Target, a cupin domain-containing protein from Actinomycetota: MGATLYELAPDAPETRMHMHFGAEEMFFVLSGRPLFRNQQGNEELAPGDFVFCPEGRAGLHTFSNPTEEPAQILAISAGSFPDVVAYPEHGYAWVATRDPDPELLARGGDPGIIARFEIPIE

Starting binder, a 123-residue nanobody: QVQLVESGGGLVQAGGSLRLSCAASGRTFGIYEMAWFRQAPGKEREFVAAVNVYGNPKYADSVKGRFTISRDNAKNTVFLQMNSLKPEDTAVYYCAAIARDTGFGPGRWLAYWGQGTQVTVSS

The target site spans a helix (P102, E103, L105, A106), nearby loops (including P100 and D110) and strands bearing aromatic residues such as Y6, F63 and W94. The binder's framework residues F37, F47 and W113 cover the helix. Its third complementarity-determining region, CDR3, reaches the loops and strands, and binder R108 forms a salt bridge with target D110.

Numbering runs sequentially along each chain, without an antibody scheme. Every structure and binding outcome here is predicted from a model of the interface, and none is measured.

## Round 1

Does a variant with T102S, G105H, P106Q and G107K, all in CDR3, bind at least as well as the starting design?

Prediction: Yes, it roughly matches it. Binder H105 hydrogen-bonds to target T15 and lies against H18, F27 and F63, while binder K107 forms a salt bridge with target E25. However, binder Q106 gives up proline's packing on target H20 and V85, and binder R108 loses target W94 and D110. Gains and losses seem to cancel, and the starting design stays.

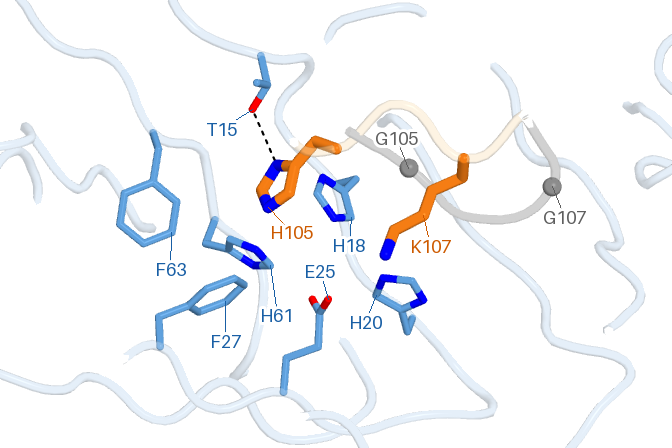
G105H and G107K near target T15, E25 and F63, with the old binder laid onto the new pose, old side chains grey, new ones orange and target residues blue. Each close-up shows one of several predicted models, with close polar atoms joined by dashes; the text follows the consensus of the predictions, so the two can differ.

## Round 2

Which binds more tightly, the best design so far or its variant with K58E, I98P, F104Y and R108S?

Prediction: The best design so far. The variant, altered at 58 in CDR2 and along CDR3, cannot be placed reliably on the target. Serine cannot replace the charge that binder R108 offers target D110, and proline may distort the backbone where binder I98 meets target P100 and L105. No single cause is isolated.

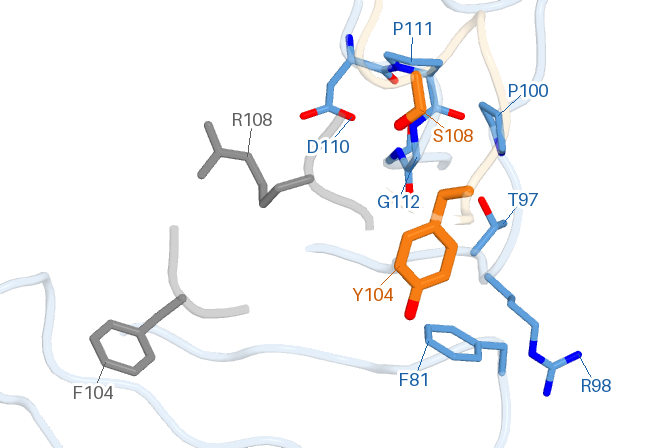
F104Y and R108S laid onto the earlier design's pose, with target F81, R98 and D110.

## Round 3

Do G107E and R108G in CDR3 favour binding or disfavour it?

Prediction: They disfavour it, and no dependable pose emerges. The binder loses the arginine that pairs with target D110 and rests on W94, and gains an acid where its glycine only grazes target D110. Attraction may turn into repulsion.

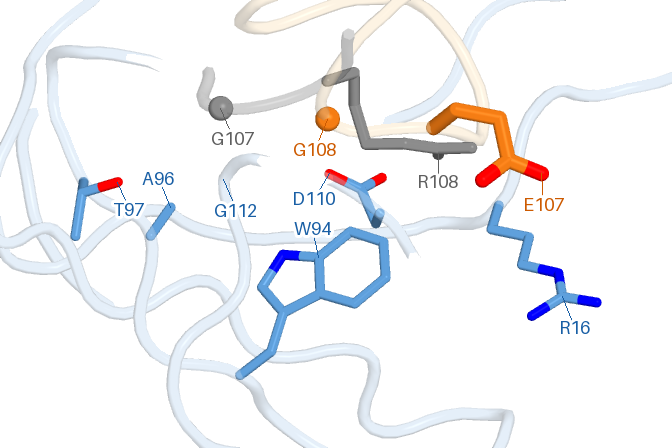
R108G and G107E with target R16, W94 and D110.

## Round 4

Is the binder improved by K58Q, T102M, G105M and G107P?

Prediction: It appears so, by a wide margin. In CDR3, small residues that hardly reach the target give way to nonpolar ones that do. Binder M102 meets target T4, binder M105 settles against target Y6, T15 and F63, and binder P107 rests on target Y6. Meanwhile, binder F104 gives up its aromatic partners, and Q58 in CDR2 only brushes the target helix.

Flexible methionine plausibly moulds to this aromatic surface while proline stiffens the loop, but the credit belongs to the set. All four substitutions carry forward.

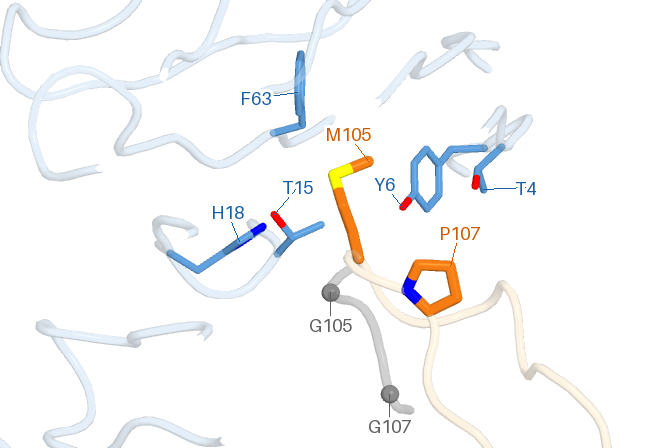
G105M and G107P with target Y6, T15 and F63, the old binder laid onto the new pose.

## Round 5

With M105G and A111D in CDR3, does the binder at least equal the best design so far?

Prediction: No, it falls far short, and its placement is uncertain. Glycine removes the side chain that covers target Y6, T15 and F63, while aspartate puts a charge where binder A111 touches nonpolar target L105. Either change could be costly.

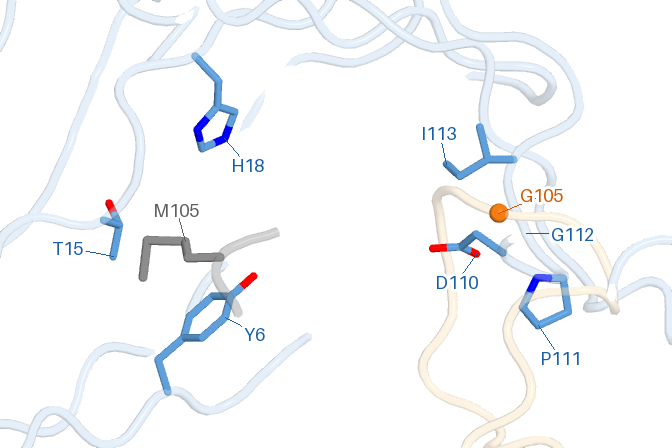
M105G laid onto the earlier design's pose, with target Y6, T15 and H18.

## Round 6

Compare the E33D, A50F, F104L and P106E variant with the best design so far: which binds more tightly?

Prediction: The best design so far, by a long way. The variant shifts on the target. D33 in CDR1 and F50 in CDR2 reach target P100, while in CDR3, L104 finds target Y6, F27 and F63, and E106 pairs with target R16. Yet binder M105 loses target F63, and binder P107 loses target Y6. The new contacts may come at the expense of a better overall fit.

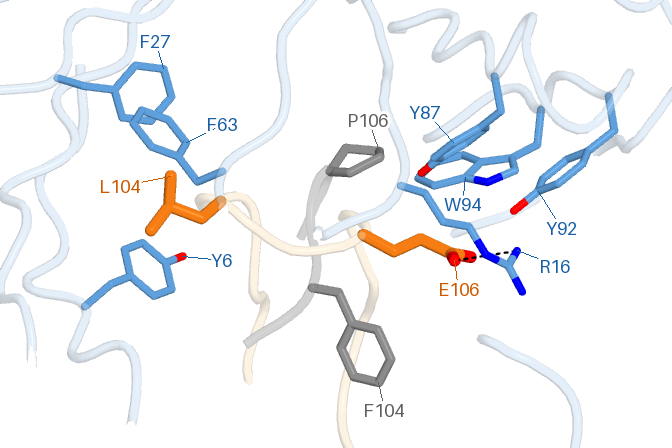
F104L and P106E with target Y6, R16, F63 and W94, the old binder laid onto the new pose.

## Round 7

Do A35L in CDR1 and P106Y in CDR3 help binding or hinder it?

Prediction: They hinder it. Binder L35 reaches target L105, but binder Y106 finds no lasting partner, whereas proline rests on target H18. The pose moves, parting binder F47 from target E103 and binder A50 and I98 from target P102. The added bulk may unseat the binder from the helix.

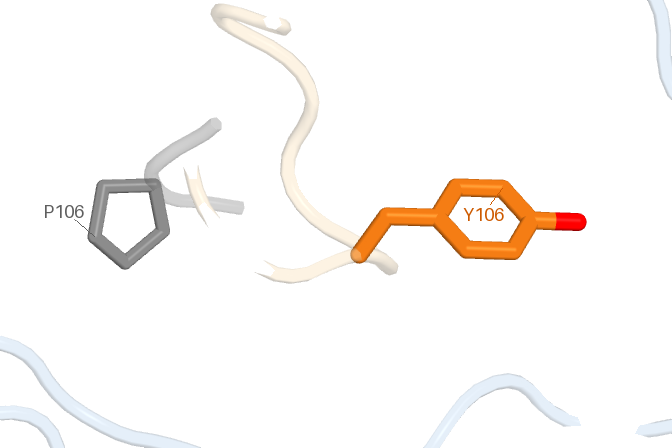
P106Y, with the old binder laid onto the new pose and no target residue near enough to draw.

## Round 8

Do E33M and G103S make a better binder?

Prediction: It appears so. In CDR1, M33 keeps glutamate's contact with target P102 and adds P100, and a nonpolar chain plausibly suits these proline rings better than an acid does. S103 in CDR3, like the glycine it replaces, has no stable contact, though it could influence loop shape. Both substitutions carry forward.

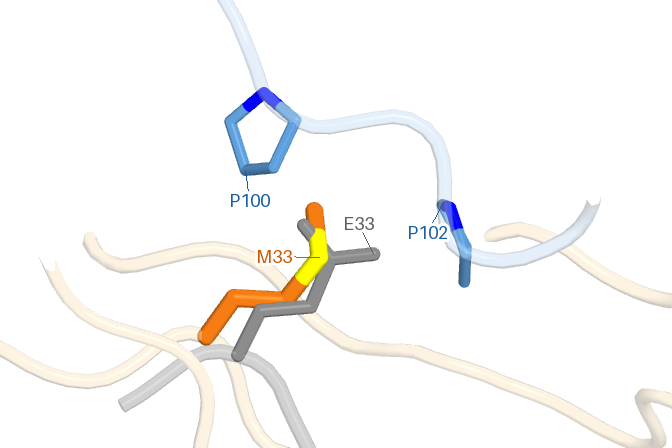
E33M with target P100 and P102.

## Round 9

The bar is the best design so far. Does the variant with M33T and M105L clear it?

Prediction: No, it misses by a wide margin. Binder T33 only grazes target P100 and leaves P102. Binder L105 keeps target Y6 and T15 but loses F63. At both positions, a shorter, branched side chain seems to lack methionine's reach.

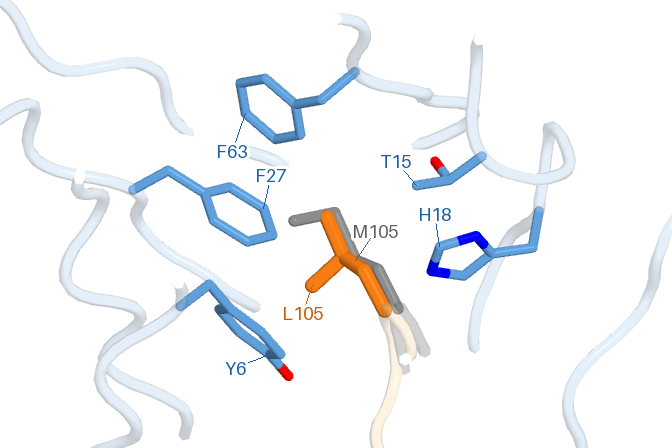
M105L with target Y6, T15 and F63.

## Round 10

Which holds the target more tightly, the F104Y, P107I, R108S and W109L variant or the best design so far?

Prediction: The best design so far, by a large margin. The variant has no trustworthy pose. Its CDR3 gives up the proline on target Y6, the arginine paired with target D110 and the tryptophan spread over target P100, P111 and G112. Losing these together probably leaves the loop poorly anchored.

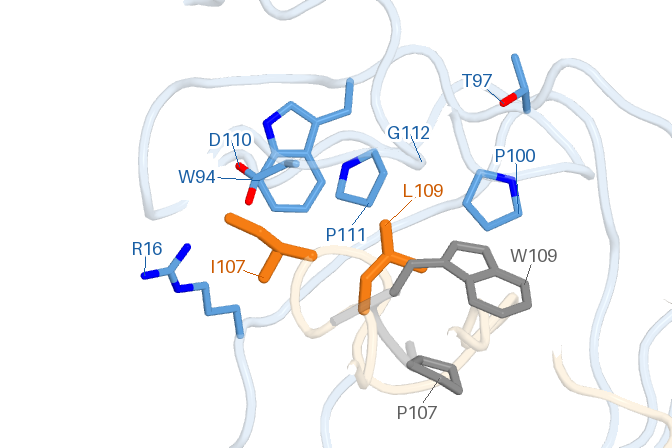
W109L and P107I with target W94, P100, D110 and P111.

## Round 11

Is binding favoured or disfavoured by I98F and L110K in CDR3?

Prediction: Favoured. Binder F98 keeps isoleucine's contacts with target P100 and L105 and adds P102 and P111. Aromatic faces sit well against proline rings, which may explain the gain. Binder W109 also exchanges target P111 and G112 for D99 and a hydrogen bond to the backbone of target R98. Binder position 110 has no steady partner before or after, although an indirect role remains possible. Both substitutions carry forward.

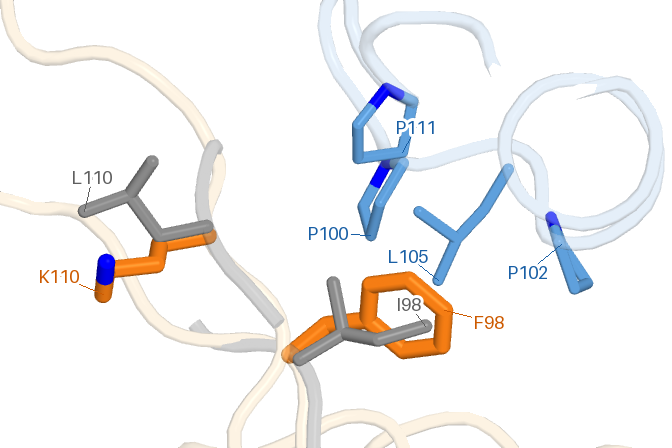
I98F and L110K with target P100, P102, L105 and P111.

## Round 12

Is the binder improved by F98I and M105Y in CDR3?

Prediction: It appears not; binding worsens sharply. Binder I98 loses target P102 and P111, and binder W109 loses its hydrogen bond. Binder Y105 gains hydrogen bonds to target E25 and H61 but leaves F63. Burying polar groups has a cost that these bonds may not repay, though the tyrosine's effect cannot be separated from the reversal at 98.

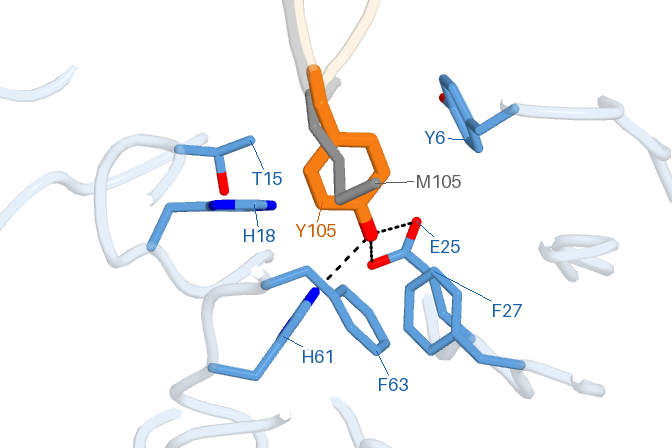
M105Y with target Y6, E25, H61 and F63.

## Round 13

Does a variant with R100A, R108M, W109N and A111Y, all in CDR3, keep up with the best design so far?

Prediction: No, it falls far behind, with no reliable pose. Methionine cannot form the salt bridge to target D110, and asparagine lacks tryptophan's broad surface for target D99 and P100. Those losses are plausible causes, though the replacements of binder R100 and A111, both at the edge of contact, may also matter.

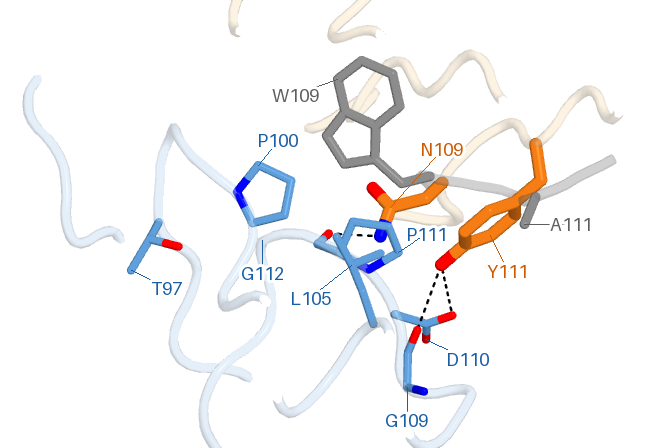
W109N and A111Y with target P100, L105 and D110.

## Round 14

Set the Q58G and P106K variant beside the best design so far: which binds more tightly?

Prediction: The best design so far, by a long way. The variant's position is unresolved. In CDR3, a long, charged lysine replaces the compact proline lying against target H18 and H20, which may spoil both fit and loop shape. Q58 makes only light contact with target P102, but glycine there could loosen CDR2.

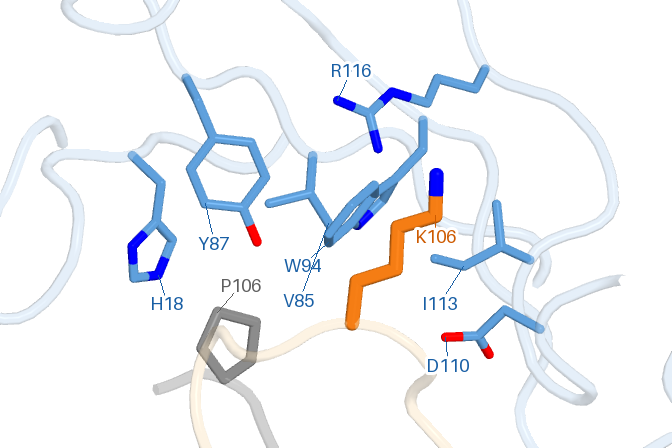
P106K laid onto the earlier design's pose, with target H18, Y87 and W94.

## Round 15

Do M33F, F98Y, P106N and R108E favour binding or disfavour it?

Prediction: They disfavour it. The pose shifts, and both F33 in CDR1 and Y98 in CDR3 keep target P100 but lose P102. Binder N106 leaves target H18 and H20, while binder E108 pairs with target R16 in place of D110. The new salt bridge apparently does not make up for the lost packing.

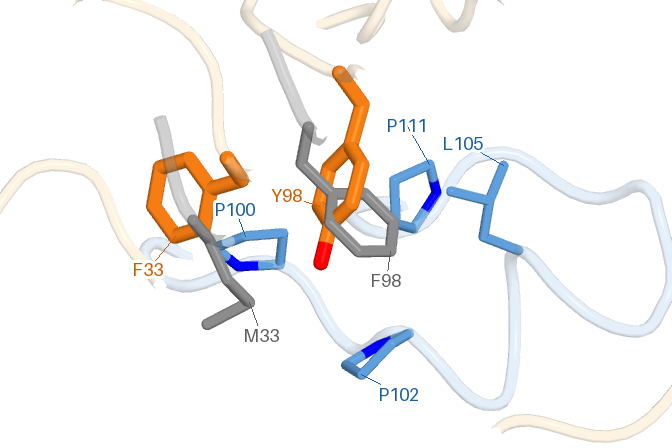
F98Y and M33F with target P100, P102, L105 and P111.

## Round 16

Does the binder benefit from Q58W in CDR2 and P106N in CDR3?

Prediction: It appears not; binding is much worse. No pose is firm enough for contacts to explain the result. Tryptophan may crowd target P102, and asparagine lacks the rigid ring that binder P106 sets against target H18 and H20.

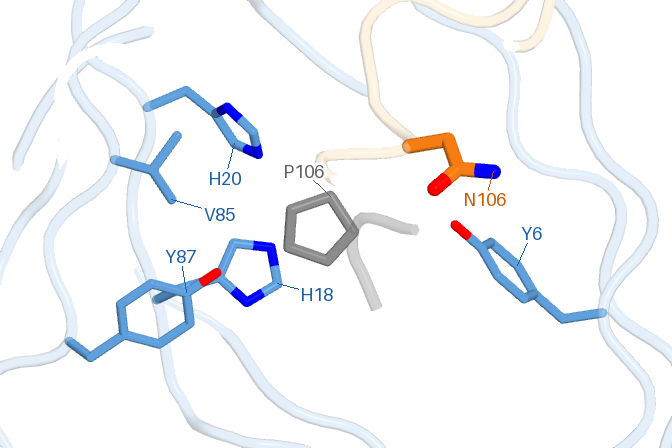
P106N with target Y6, H18 and H20.

## Round 17

Is a variant with F98Q and R108Q in CDR3 at least as good as the best design so far?

Prediction: No, it is far weaker. Binder Q98 keeps target L105 but loses the surrounding prolines, and binder Q108 only skims target W94 and D110. Glutamine seems a poor stand-in at both sites, offering neither an aromatic face nor a positive charge.

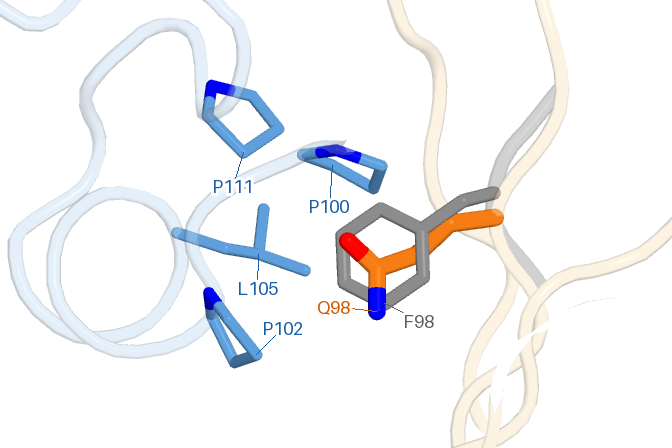
F98Q with target P100, P102, L105 and P111.

## Round 18

Which binds more tightly, the best design so far or its variant with M105L and P106I in CDR3?

Prediction: The best design so far, by a wide margin. The variant cannot be positioned with confidence. Both replacements are nonpolar, so hydrophobicity alone seems insufficient. Methionine's reach toward target F63, proline's fit against target H18 and H20, or both may matter.

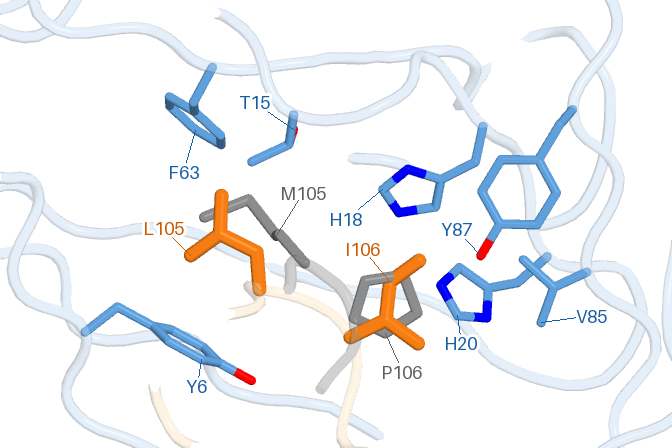
M105L and P106I with target Y6, H18, H20 and F63.

## What the target wants

The overall best design comes from round 11: QVQLVESGGGLVQAGGSLRLSCAASGRTFGIYMMAWFRQAPGKEREFVAAVNVYGNPQYADSVKGRFTISRDNAKNTVFLQMNSLKPEDTAVYYCAAFARDMSFMPPRWKAYWGQGTQVTVSS

It carries E33M, K58Q, I98F, T102M, G103S, G105M, G107P and L110K. It is predicted to bind far better than the starting design, with moderate confidence in the modelled interface.

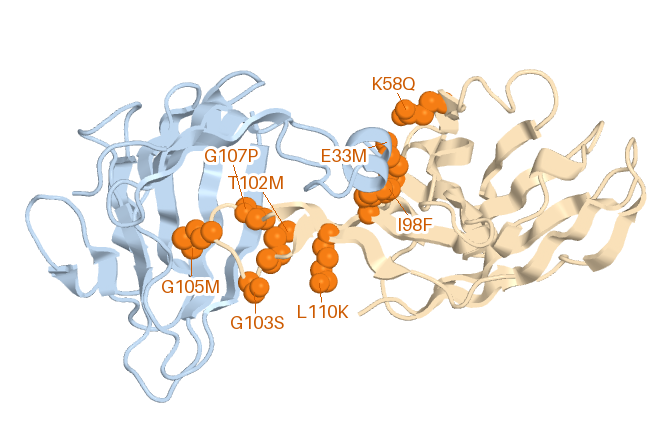
The whole final complex, with the target pale blue, the binder pale orange and side chains that differ from the start as orange spheres.

The predictions favour a nonpolar cover over the target helix and its neighbouring prolines. Binder F37, F47 and W113 supply part of it, though they are never varied. Methionine at binder 33 and phenylalanine at 98 extend it across target P100 and P102.

On the target's strands, the predictions favour flexible, nonpolar side chains beside a stiff stretch of CDR3. Binder M102 meets target T4, binder M105 covers target Y6, T15 and F63, and binder P106 and P107 rest on target H18, H20 and Y6. At the target's loops, they favour arginine at binder 108 to pair with target D110, and tryptophan at binder 109 to lie over target D99 and P100.

The predictions tend to disfavour shorter, branched replacements for binder M33 and M105, polar residues at 98, and the loss of P106, R108 or W109. New salt bridges bring no predicted gain here when established packing is lost with them. Because every round combines substitutions, these preferences are inferences from groups of changes.